A surface made largely of loops poses a mixed chemical problem. Its aromatic rings and aliphatic groups invite burial, but among them lie charges and backbone groups that need a partner if they are to give up water. The target here, a HutD/Ves family protein from Ruegeria atlantica, offers such a site, and the binder is a 68-residue helical minibinder. All structures and binding outcomes below are computed by a model, not measured.

Target sequence: MKHVRTRTLEPILWKNGLGTTREIAQGSGEQGVIWRVSLADVEADGPFSTFQGMSRILTVVEGDGFDLVGPATPLNARFSDPLRFSGDLKLWCRLEAGPVRNFNVIYDPVQCAASVDCLTGEDTHKLQAGPNEVLCLFSVYKGCSIDGNRVEPTEAAILKDGNFTAIGFEDSITLMARLKNR

Starting binder: MVARLRELLRRMQAAPNDEERLREFRAFARYFNEVLARYDELSPAEQREFDAIFVESHDFLQRNGYPE

Modelled complex:
């Protein structure tokens, strides 16, 4: 298990000044990045980047959410509700009521399968990370315990090659991203 | 409304450095939101021009930033 304290990660300021990104983890191949897990702070309305050929799963972890407006029906990003969409879409972010923080999974669907699940409340989860798999657990609210190791809110745990027991706390919210290379 | 938004896009595209571009972007984004809120009030021709401005501004900003 690798414990990632996101507060210690270097924030990368976007050139347009609308927010920052902190990279939690990535997986790469010979042609470059296959997948990336990041935490982004969105401070104002504006364009969202495209990631041509990639798929995205975005979950709001702080704030009141936002809409992504484009040529189709607007996408609604809401707290603890994973939103899947194509990285090819040209989208305008319209904040609902101030800044938000997003947990992002951006991945090449040809080379990788990905999912994000929301684990809530006082419960025990037996997790398996198989070959070519990475699990990233992110505590949104109240933390969790993984094989007796405490993960505090805003922190992440990277799980590889093995079996793990994750335990939620009362009212806790934990995101579990699964990245599986094909 | 749309003509003014087009002019703000041109100003942003013509900015000589990152500091001035950011200033022009803030003006553009503020007015973009005002026009977007009234999109259904636009004529079909104005809607097509707004959509073109959206695509052009997105392509420009993608080259000069990377929001997530």
């Amino acid at each position: 298990m690798k414990h990632v304290r996101t507060r210690t990660l270097e924030p990368i300021l976007w050139k347009n000044g609308l927010g920052t990104t902190r990279e939690i983890a990535q997986g790469s191949g010979e042609q470059g990045v296959i997948w990336r897990v990041s935490l982004a702070d969105v401070e104002a309305d504006g364009p969202f980047s495209t990631f041509q050929g990639m798929s995205r799963i975005l979950t709001v972890v702080e704030g009141d959410g936002f809409d992504l407006v484009g040529p189709a029906t607007p996408l609604n990003a809401r707290f603890s509700d994973p939103l899947r969409f194509s990285g090819d879409l040209k989208l305008w972010c319209r904040l609902e009521a101030g800044p938000v923080r997003n947990f992002n999974v951006i991945y090449d669907p040809v080379q990788c399968a990905a999912s994000v699940d929301c684990l809530t409340g006082e419960d025990t989860h037996k997790l398996q990370a198989g070959p070519n798999e990475v699990l990233c657990l992110f505590s949104v609210y109240k933390g969790c315990s993984i094989d007796g190791n405490r993960v505090e809110p805003t922190e992440a745990a990277i799980l590889k090659d093995g079996n793990f027991t994750a335990i939620g706390f009362e009212d806790s919210i934990t995101l579990m991203a699964r990245l599986k290379n094909r | 409304m749309v003509a003014r938004l087009r002019e703000l896009l041109r100003r942003m595209q013509a900015a000589p450095n990152d500091e001035e571009r950011l200033r022009e972007f803030r003006a553009f984004a503020r007015y973009f939101n005002e026009v977007l809120a009234r999109y259904d009030e636009l004529s079909p021709a104005e809607q097509r021009e707004f959509d073109a401005i959206f695509v052009e501004s997105h392509d420009f900003l993608q080259r000069n930033g990377y929001p997530e």

Each round mutates the reference, meaning the best design so far, and is judged against it. The starting binder is the first reference.

Round one puts alanine in place of the binder's Leu22, which rests against target Asn16, and arginine in place of Asp59, which forms a salt bridge with target Lys90. Predicted affinity is lower than that of the reference. Neither new residue keeps a steady contact. Alanine is probably too short to reach, and arginine brings a positive charge toward lysine, but the two effects cannot be separated.

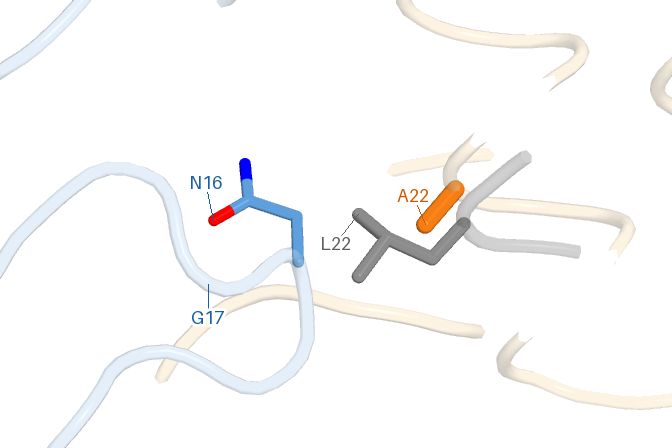
Alanine in place of Leu22 near target Asn16 and Gly17, with the old side chain gray, the new one orange and target residues blue. Throughout, dashed lines are the polar contacts of just the one model drawn; only those that persist from model to model count as bonds in the text.

Round two tries methionine in place of Phe25, which lies against target Leu18 and Pro47, and tryptophan in place of Asp59, the partner of Lys90. The binder is now predicted to bind far less readily. The model cannot place it reliably, so its contacts are unknown. Losing a rigid ring, losing the salt bridge or both may be responsible.

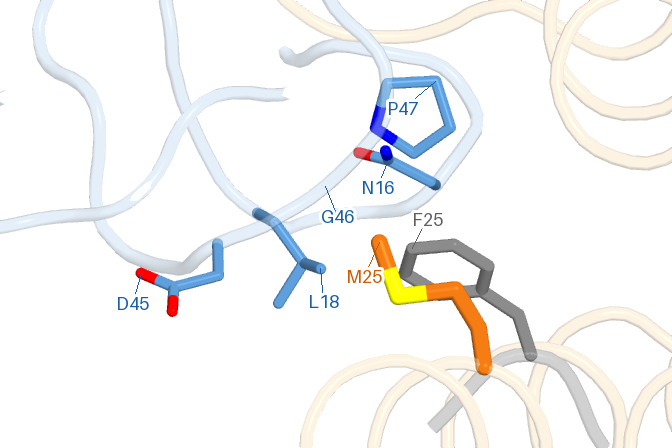
Methionine in place of Phe25, with target Asn16, Leu18 and Pro47.

Round three puts arginine in place of Phe28, which touches target Trp92, and alanine in place of Glu68. That terminal glutamate pairs with target Arg36, hydrogen-bonds to Ser38 and contacts Thr21 and Phe51. With these mutations, affinity is expected to fall sharply. Again no trustworthy complex emerges, plausibly because an aromatic contact and a polar anchor are removed together.

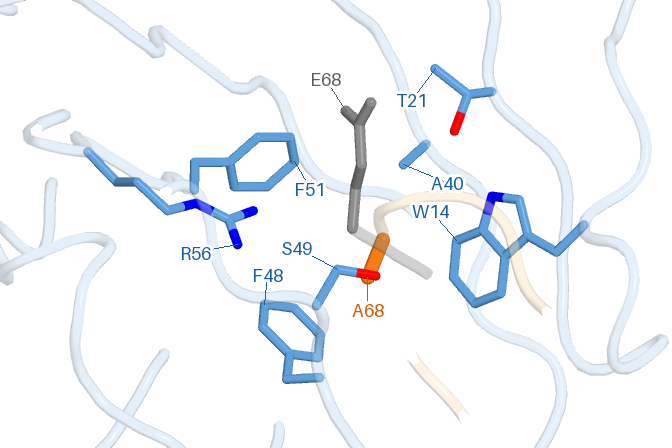
Alanine in place of Glu68, with target Trp14, Thr21, Ser49 and Phe51.

Round four tests glutamate in place of Phe32, another ring against target Trp92. This is likely a poorer binder than the reference. Its position on the target is uncertain, but a carboxylate is costly to strip of water and probably covers an indole ring poorly.

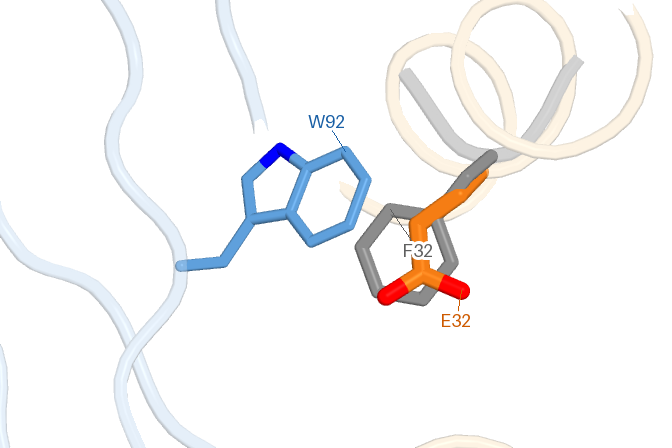
Glutamate in place of Phe32, beside target Trp92.

Round five puts methionine in place of Phe54, which lies across target Lys90, Leu91 and Trp92. The mutation is predicted to hinder binding. Methionine keeps Leu91 and Trp92 but trades Lys90 for Gly70 and Pro71, while the binder's His58 and Glu68 gain hydrogen bonds. A flexible chain may fill this space less well than a flat ring, despite those gains.

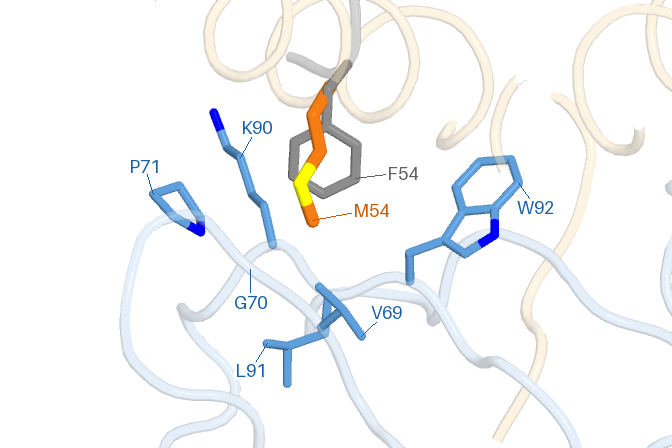
Methionine in place of Phe54, with target Gly70, Pro71, Lys90, Leu91 and Trp92.

Round six places tyrosine at both Phe25, the contact for target Leu18 and Pro47, and Pro67, which touches target Trp14 and hydrogen-bonds through its backbone to Ser49. Computed affinity roughly matches the reference, which stays unchanged. Tyr25 keeps the same partners, Tyr67 adds Pro47 and Phe48, and the binder's Tyr66 reaches target Lys15. Additional contacts need not bring a net gain.

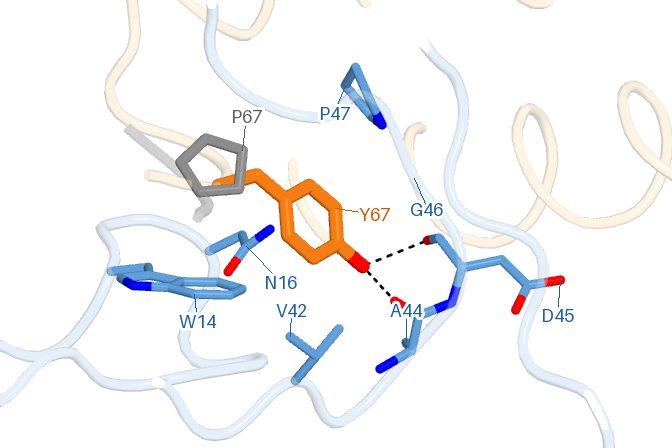
Tyrosine in place of Pro67, with target Trp14, Asn16 and Pro47.

Round seven tries glutamate in place of Asn33, which hydrogen-bonds to target Asp45 and Trp92. Predicted affinity is higher, and this variant becomes the reference. Glu33 retains the hydrogen bond to Trp92 and now also lies against that residue, perhaps thanks to its longer side chain. Yet it sits near the like charge of Asp45, so the contacts explain the gain only in part.

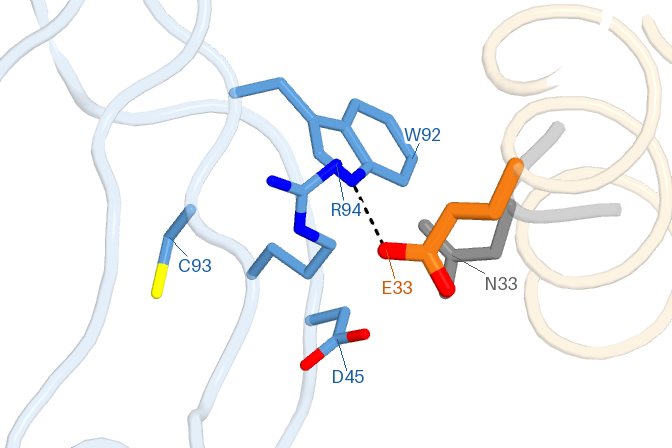
Glutamate in place of Asn33, with target Asp45, Trp92 and Arg94.

Round eight puts valine in place of Ala29, which touches target Trp92, and leucine in place of Pro67, which in this reference touches target Trp14. The binder is now predicted to bind much more readily, and both mutations are carried forward. Val29 offers Trp92 more nonpolar surface, and Leu67 settles against Pro47 and Ser49.

The wider interface shifts too. The binder's Asp18 forms a salt bridge with target Lys15, Tyr66 touches the same lysine and Phe25 reaches Asn16, while His58 and Leu61 draw away from Pro47. The gain may reflect this reseating, and neither mutation can be credited alone.

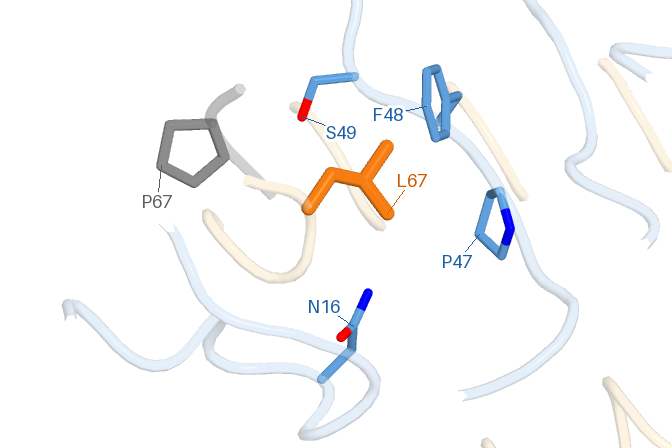
Leucine in place of Pro67 near target Pro47 and Ser49, with the old binder laid onto the new pose.

Round nine puts tyrosine in place of Phe54, the ring across target Lys90, Leu91 and Trp92, and histidine in place of Glu68, which now engages target Trp14, Thr21, Arg36 and Ser49. With this pair, affinity is expected to drop steeply. Tyr54 hydrogen-bonds to the target backbone, but His68 loses Thr21 and the Arg36 salt bridge. Glu33 also loses its hydrogen bond to Trp92, and Tyr66 its backbone link to Asn16. The new bonds apparently do not repay these losses.

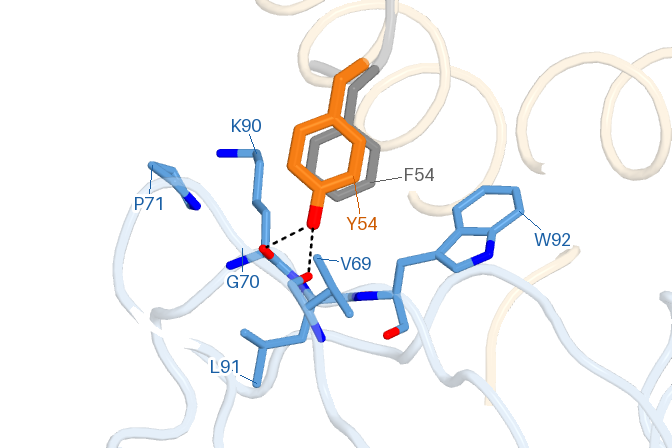
Tyrosine in place of Phe54, with target Val69, Lys90, Leu91 and Trp92.

Round ten tests lysine in place of Leu61, which only grazes target Pro47. The variant is likely a weaker binder than the reference. Lys61 contacts Pro47 and hydrogen-bonds to its backbone, and a few contacts appear elsewhere. However, the Asp18 salt bridge to Lys15 disappears, and Leu22 and Phe25 leave Asn16. A local gain seems to unsettle another edge of the interface.

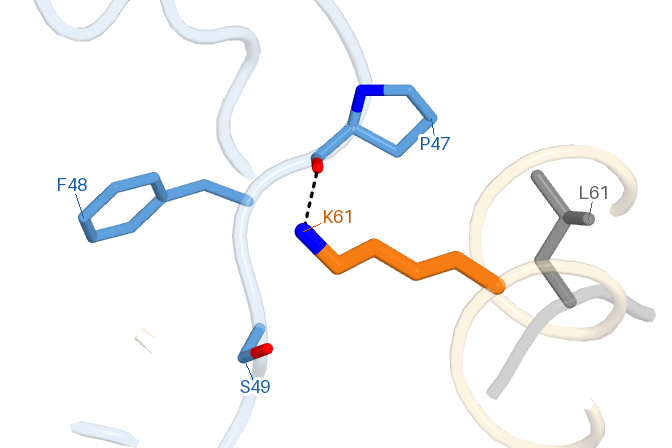
Lysine in place of Leu61, with target Pro47, Phe48 and Ser49.

Round eleven puts methionine in place of Val29, against target Trp92, and glutamate in place of His58, which touches target Thr50 and Lys90 and hydrogen-bonds to the Phe48 backbone. The pair is predicted to hinder binding severely. Met29 extends to Leu18 and Pro47, Glu58 loses Thr50 without forming a salt bridge to Lys90, and Glu33 loses its bond to Trp92. Crowding by methionine or an unpaired charge at position 58 could be the cause.

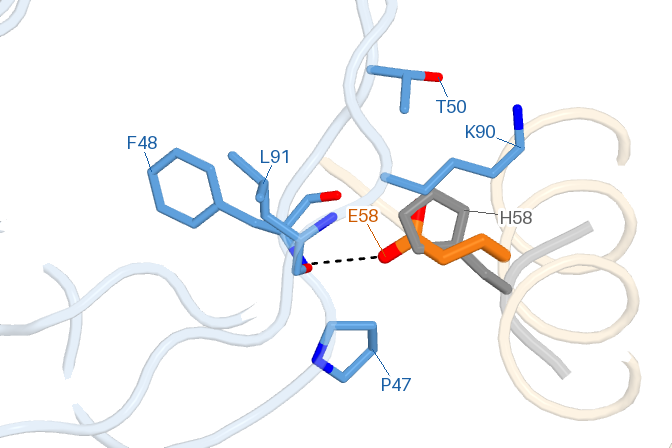
Glutamate in place of His58, with target Phe48, Thr50 and Lys90.

Round twelve tries asparagine in place of Asp59, the salt-bridge partner of target Lys90, and phenylalanine in place of Leu61, at the fringe of target Pro47. Computed affinity decreases relative to the reference. Phe61 meets Pro47 more fully, but Asn59 hardly reaches Lys90 and Tyr66 loses its backbone bond to Asn16. The missing charge is a reasonable suspect, as every variant lacking Asp59 fares worse, though each carries a second mutation.

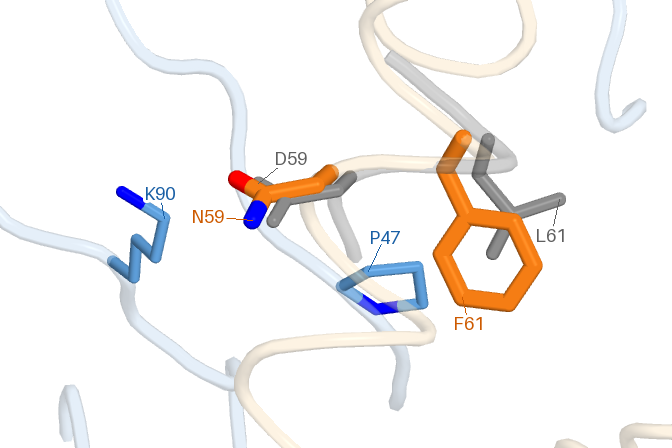
Asparagine in place of Asp59 and phenylalanine in place of Leu61, with target Pro47 and Lys90.

Round thirteen puts phenylalanine in place of Asp18, which pairs with target Lys15. Predicted affinity is lower than for the reference. The ring still lies against the lysine but cannot balance its charge, which suggests that the salt bridge is worth more here than nonpolar contact.

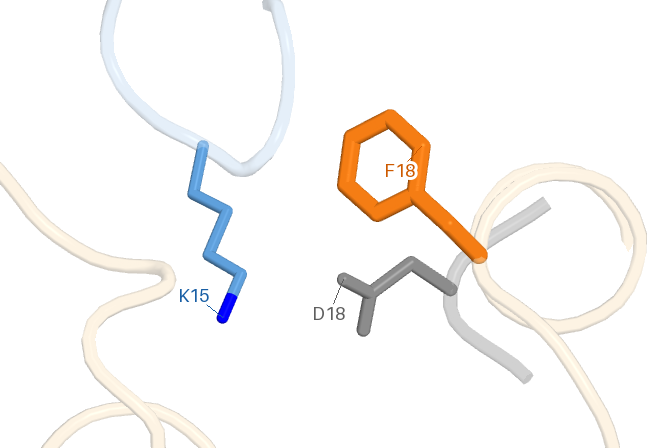
Phenylalanine in place of Asp18, beside target Lys15.

Round fourteen makes two conservative mutations: glutamine in place of Glu33, which adjoins target Asp45 and Trp92, and aspartate in place of Glu68, the partner of target Arg36. The binder is now predicted to bind less readily. Gln33 removes the like-charge pairing and keeps the hydrogen bond to Trp92, but no longer lies against it. Asp68 hydrogen-bonds to Trp14 and Thr21 yet loses Arg36, probably for lack of reach. Either loss could matter.

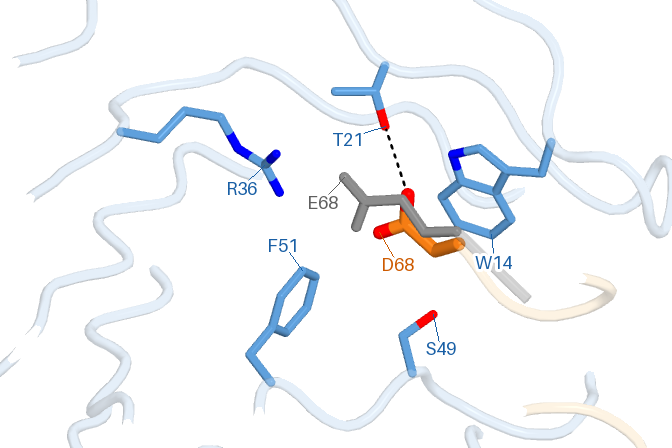
Aspartate in place of Glu68, with target Trp14, Thr21, Arg36 and Ser49.

Round fifteen puts tyrosine in place of His58, which sits among target Phe48, Thr50 and Lys90, and aspartate in place of Gly65, which just brushes target Lys15. Affinity is expected to fall a long way. Asp65 forms no salt bridge. Tyr58 adds Pro47 and Leu91, but the binder's Gln62, Leu67 and Glu68 lose contacts with the Thr50 backbone, Ser49 and Thr21, respectively. The larger ring may push this stretch away, or the loop may need glycine's flexibility.

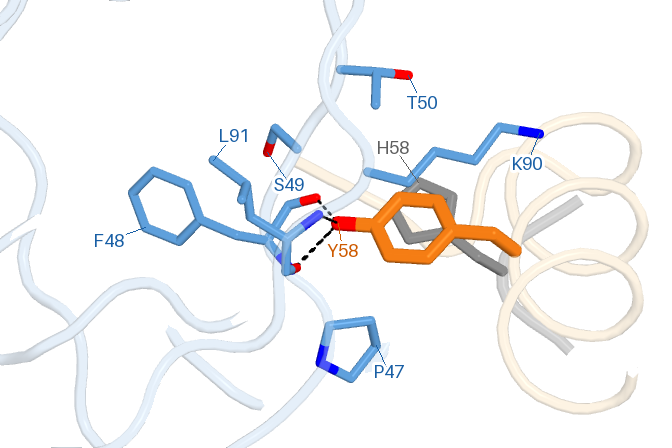
Tyrosine in place of His58, with target Pro47, Phe48, Thr50, Lys90 and Leu91.

Round sixteen tries glutamine in place of Ser57, which has no lasting target contact, and aspartate in place of Gln62, which hydrogen-bonds to target Thr50, including its backbone. This is likely a better binder and becomes the reference. Gln57 reaches Trp92, Asp62 keeps a hydrogen bond to Thr50 though not to its backbone, and Leu61 returns to Pro47. Fuller coverage of Trp92 is a plausible reason, although neither mutation is tested alone.

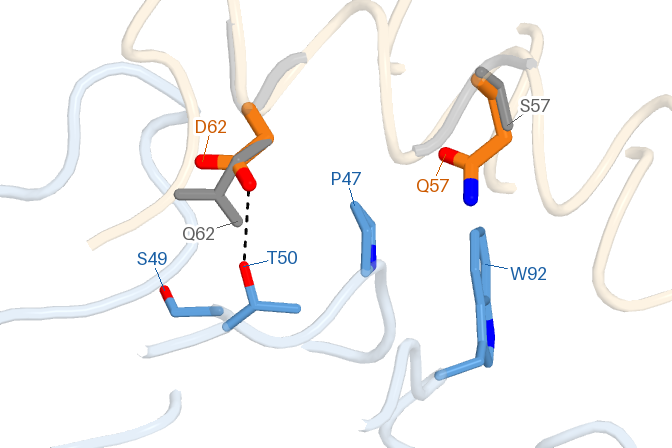
Glutamine in place of Ser57 and aspartate in place of Gln62, with target Pro47, Thr50 and Trp92.

That variant is the best design overall, carrying Val29, Glu33, Gln57, Asp62 and Leu67. Its interface is modelled with confidence, and it is predicted to bind far better than the starting binder.

Final binder: MVARLRELLRRMQAAPNDEERLREFRAFVRYFEEVLARYDELSPAEQREFDAIFVEQHDFLDRNGYLE

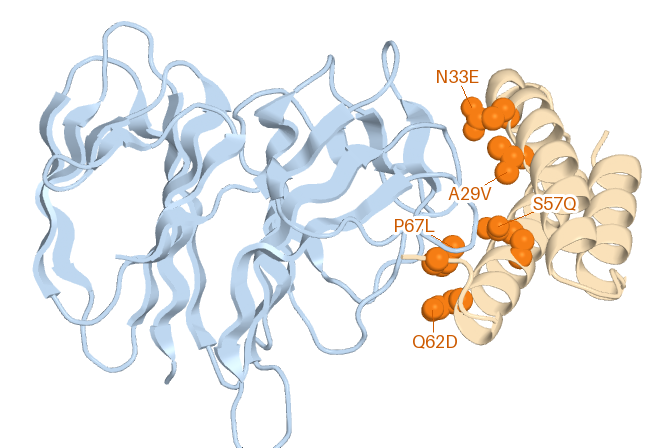
The final complex, with the target pale blue, the binder pale orange and side chains that differ from the start as orange spheres.

The predictions favor a binder that surrounds target Trp92, using phenylalanines at 28, 32 and 54, a compact valine at 29 and the longer polar side chains of Glu33 and Gln57. They favor nonpolar cover for target Pro47 from Phe25, Leu61 and Leu67, with Leu22 beside target Asn16. Around this core they favor acids that meet the target's positive charges: Asp18 for Lys15, Asp59 for Lys90 and a full-length Glu68 for Arg36. His58, Asp62 and Tyr66 add hydrogen bonds to target Phe48, Thr50 and Asn16.

The predictions disfavor a carboxylate in place of Phe32, methionine in place of Phe54 and lysine at 61. On evidence mostly from paired mutations, they also disfavor replacing His58 or removing or shortening the salt-bridging acids. New contacts are best weighed against what they displace, since variants that gain locally while loosening the rest of the interface tend to be predicted weaker.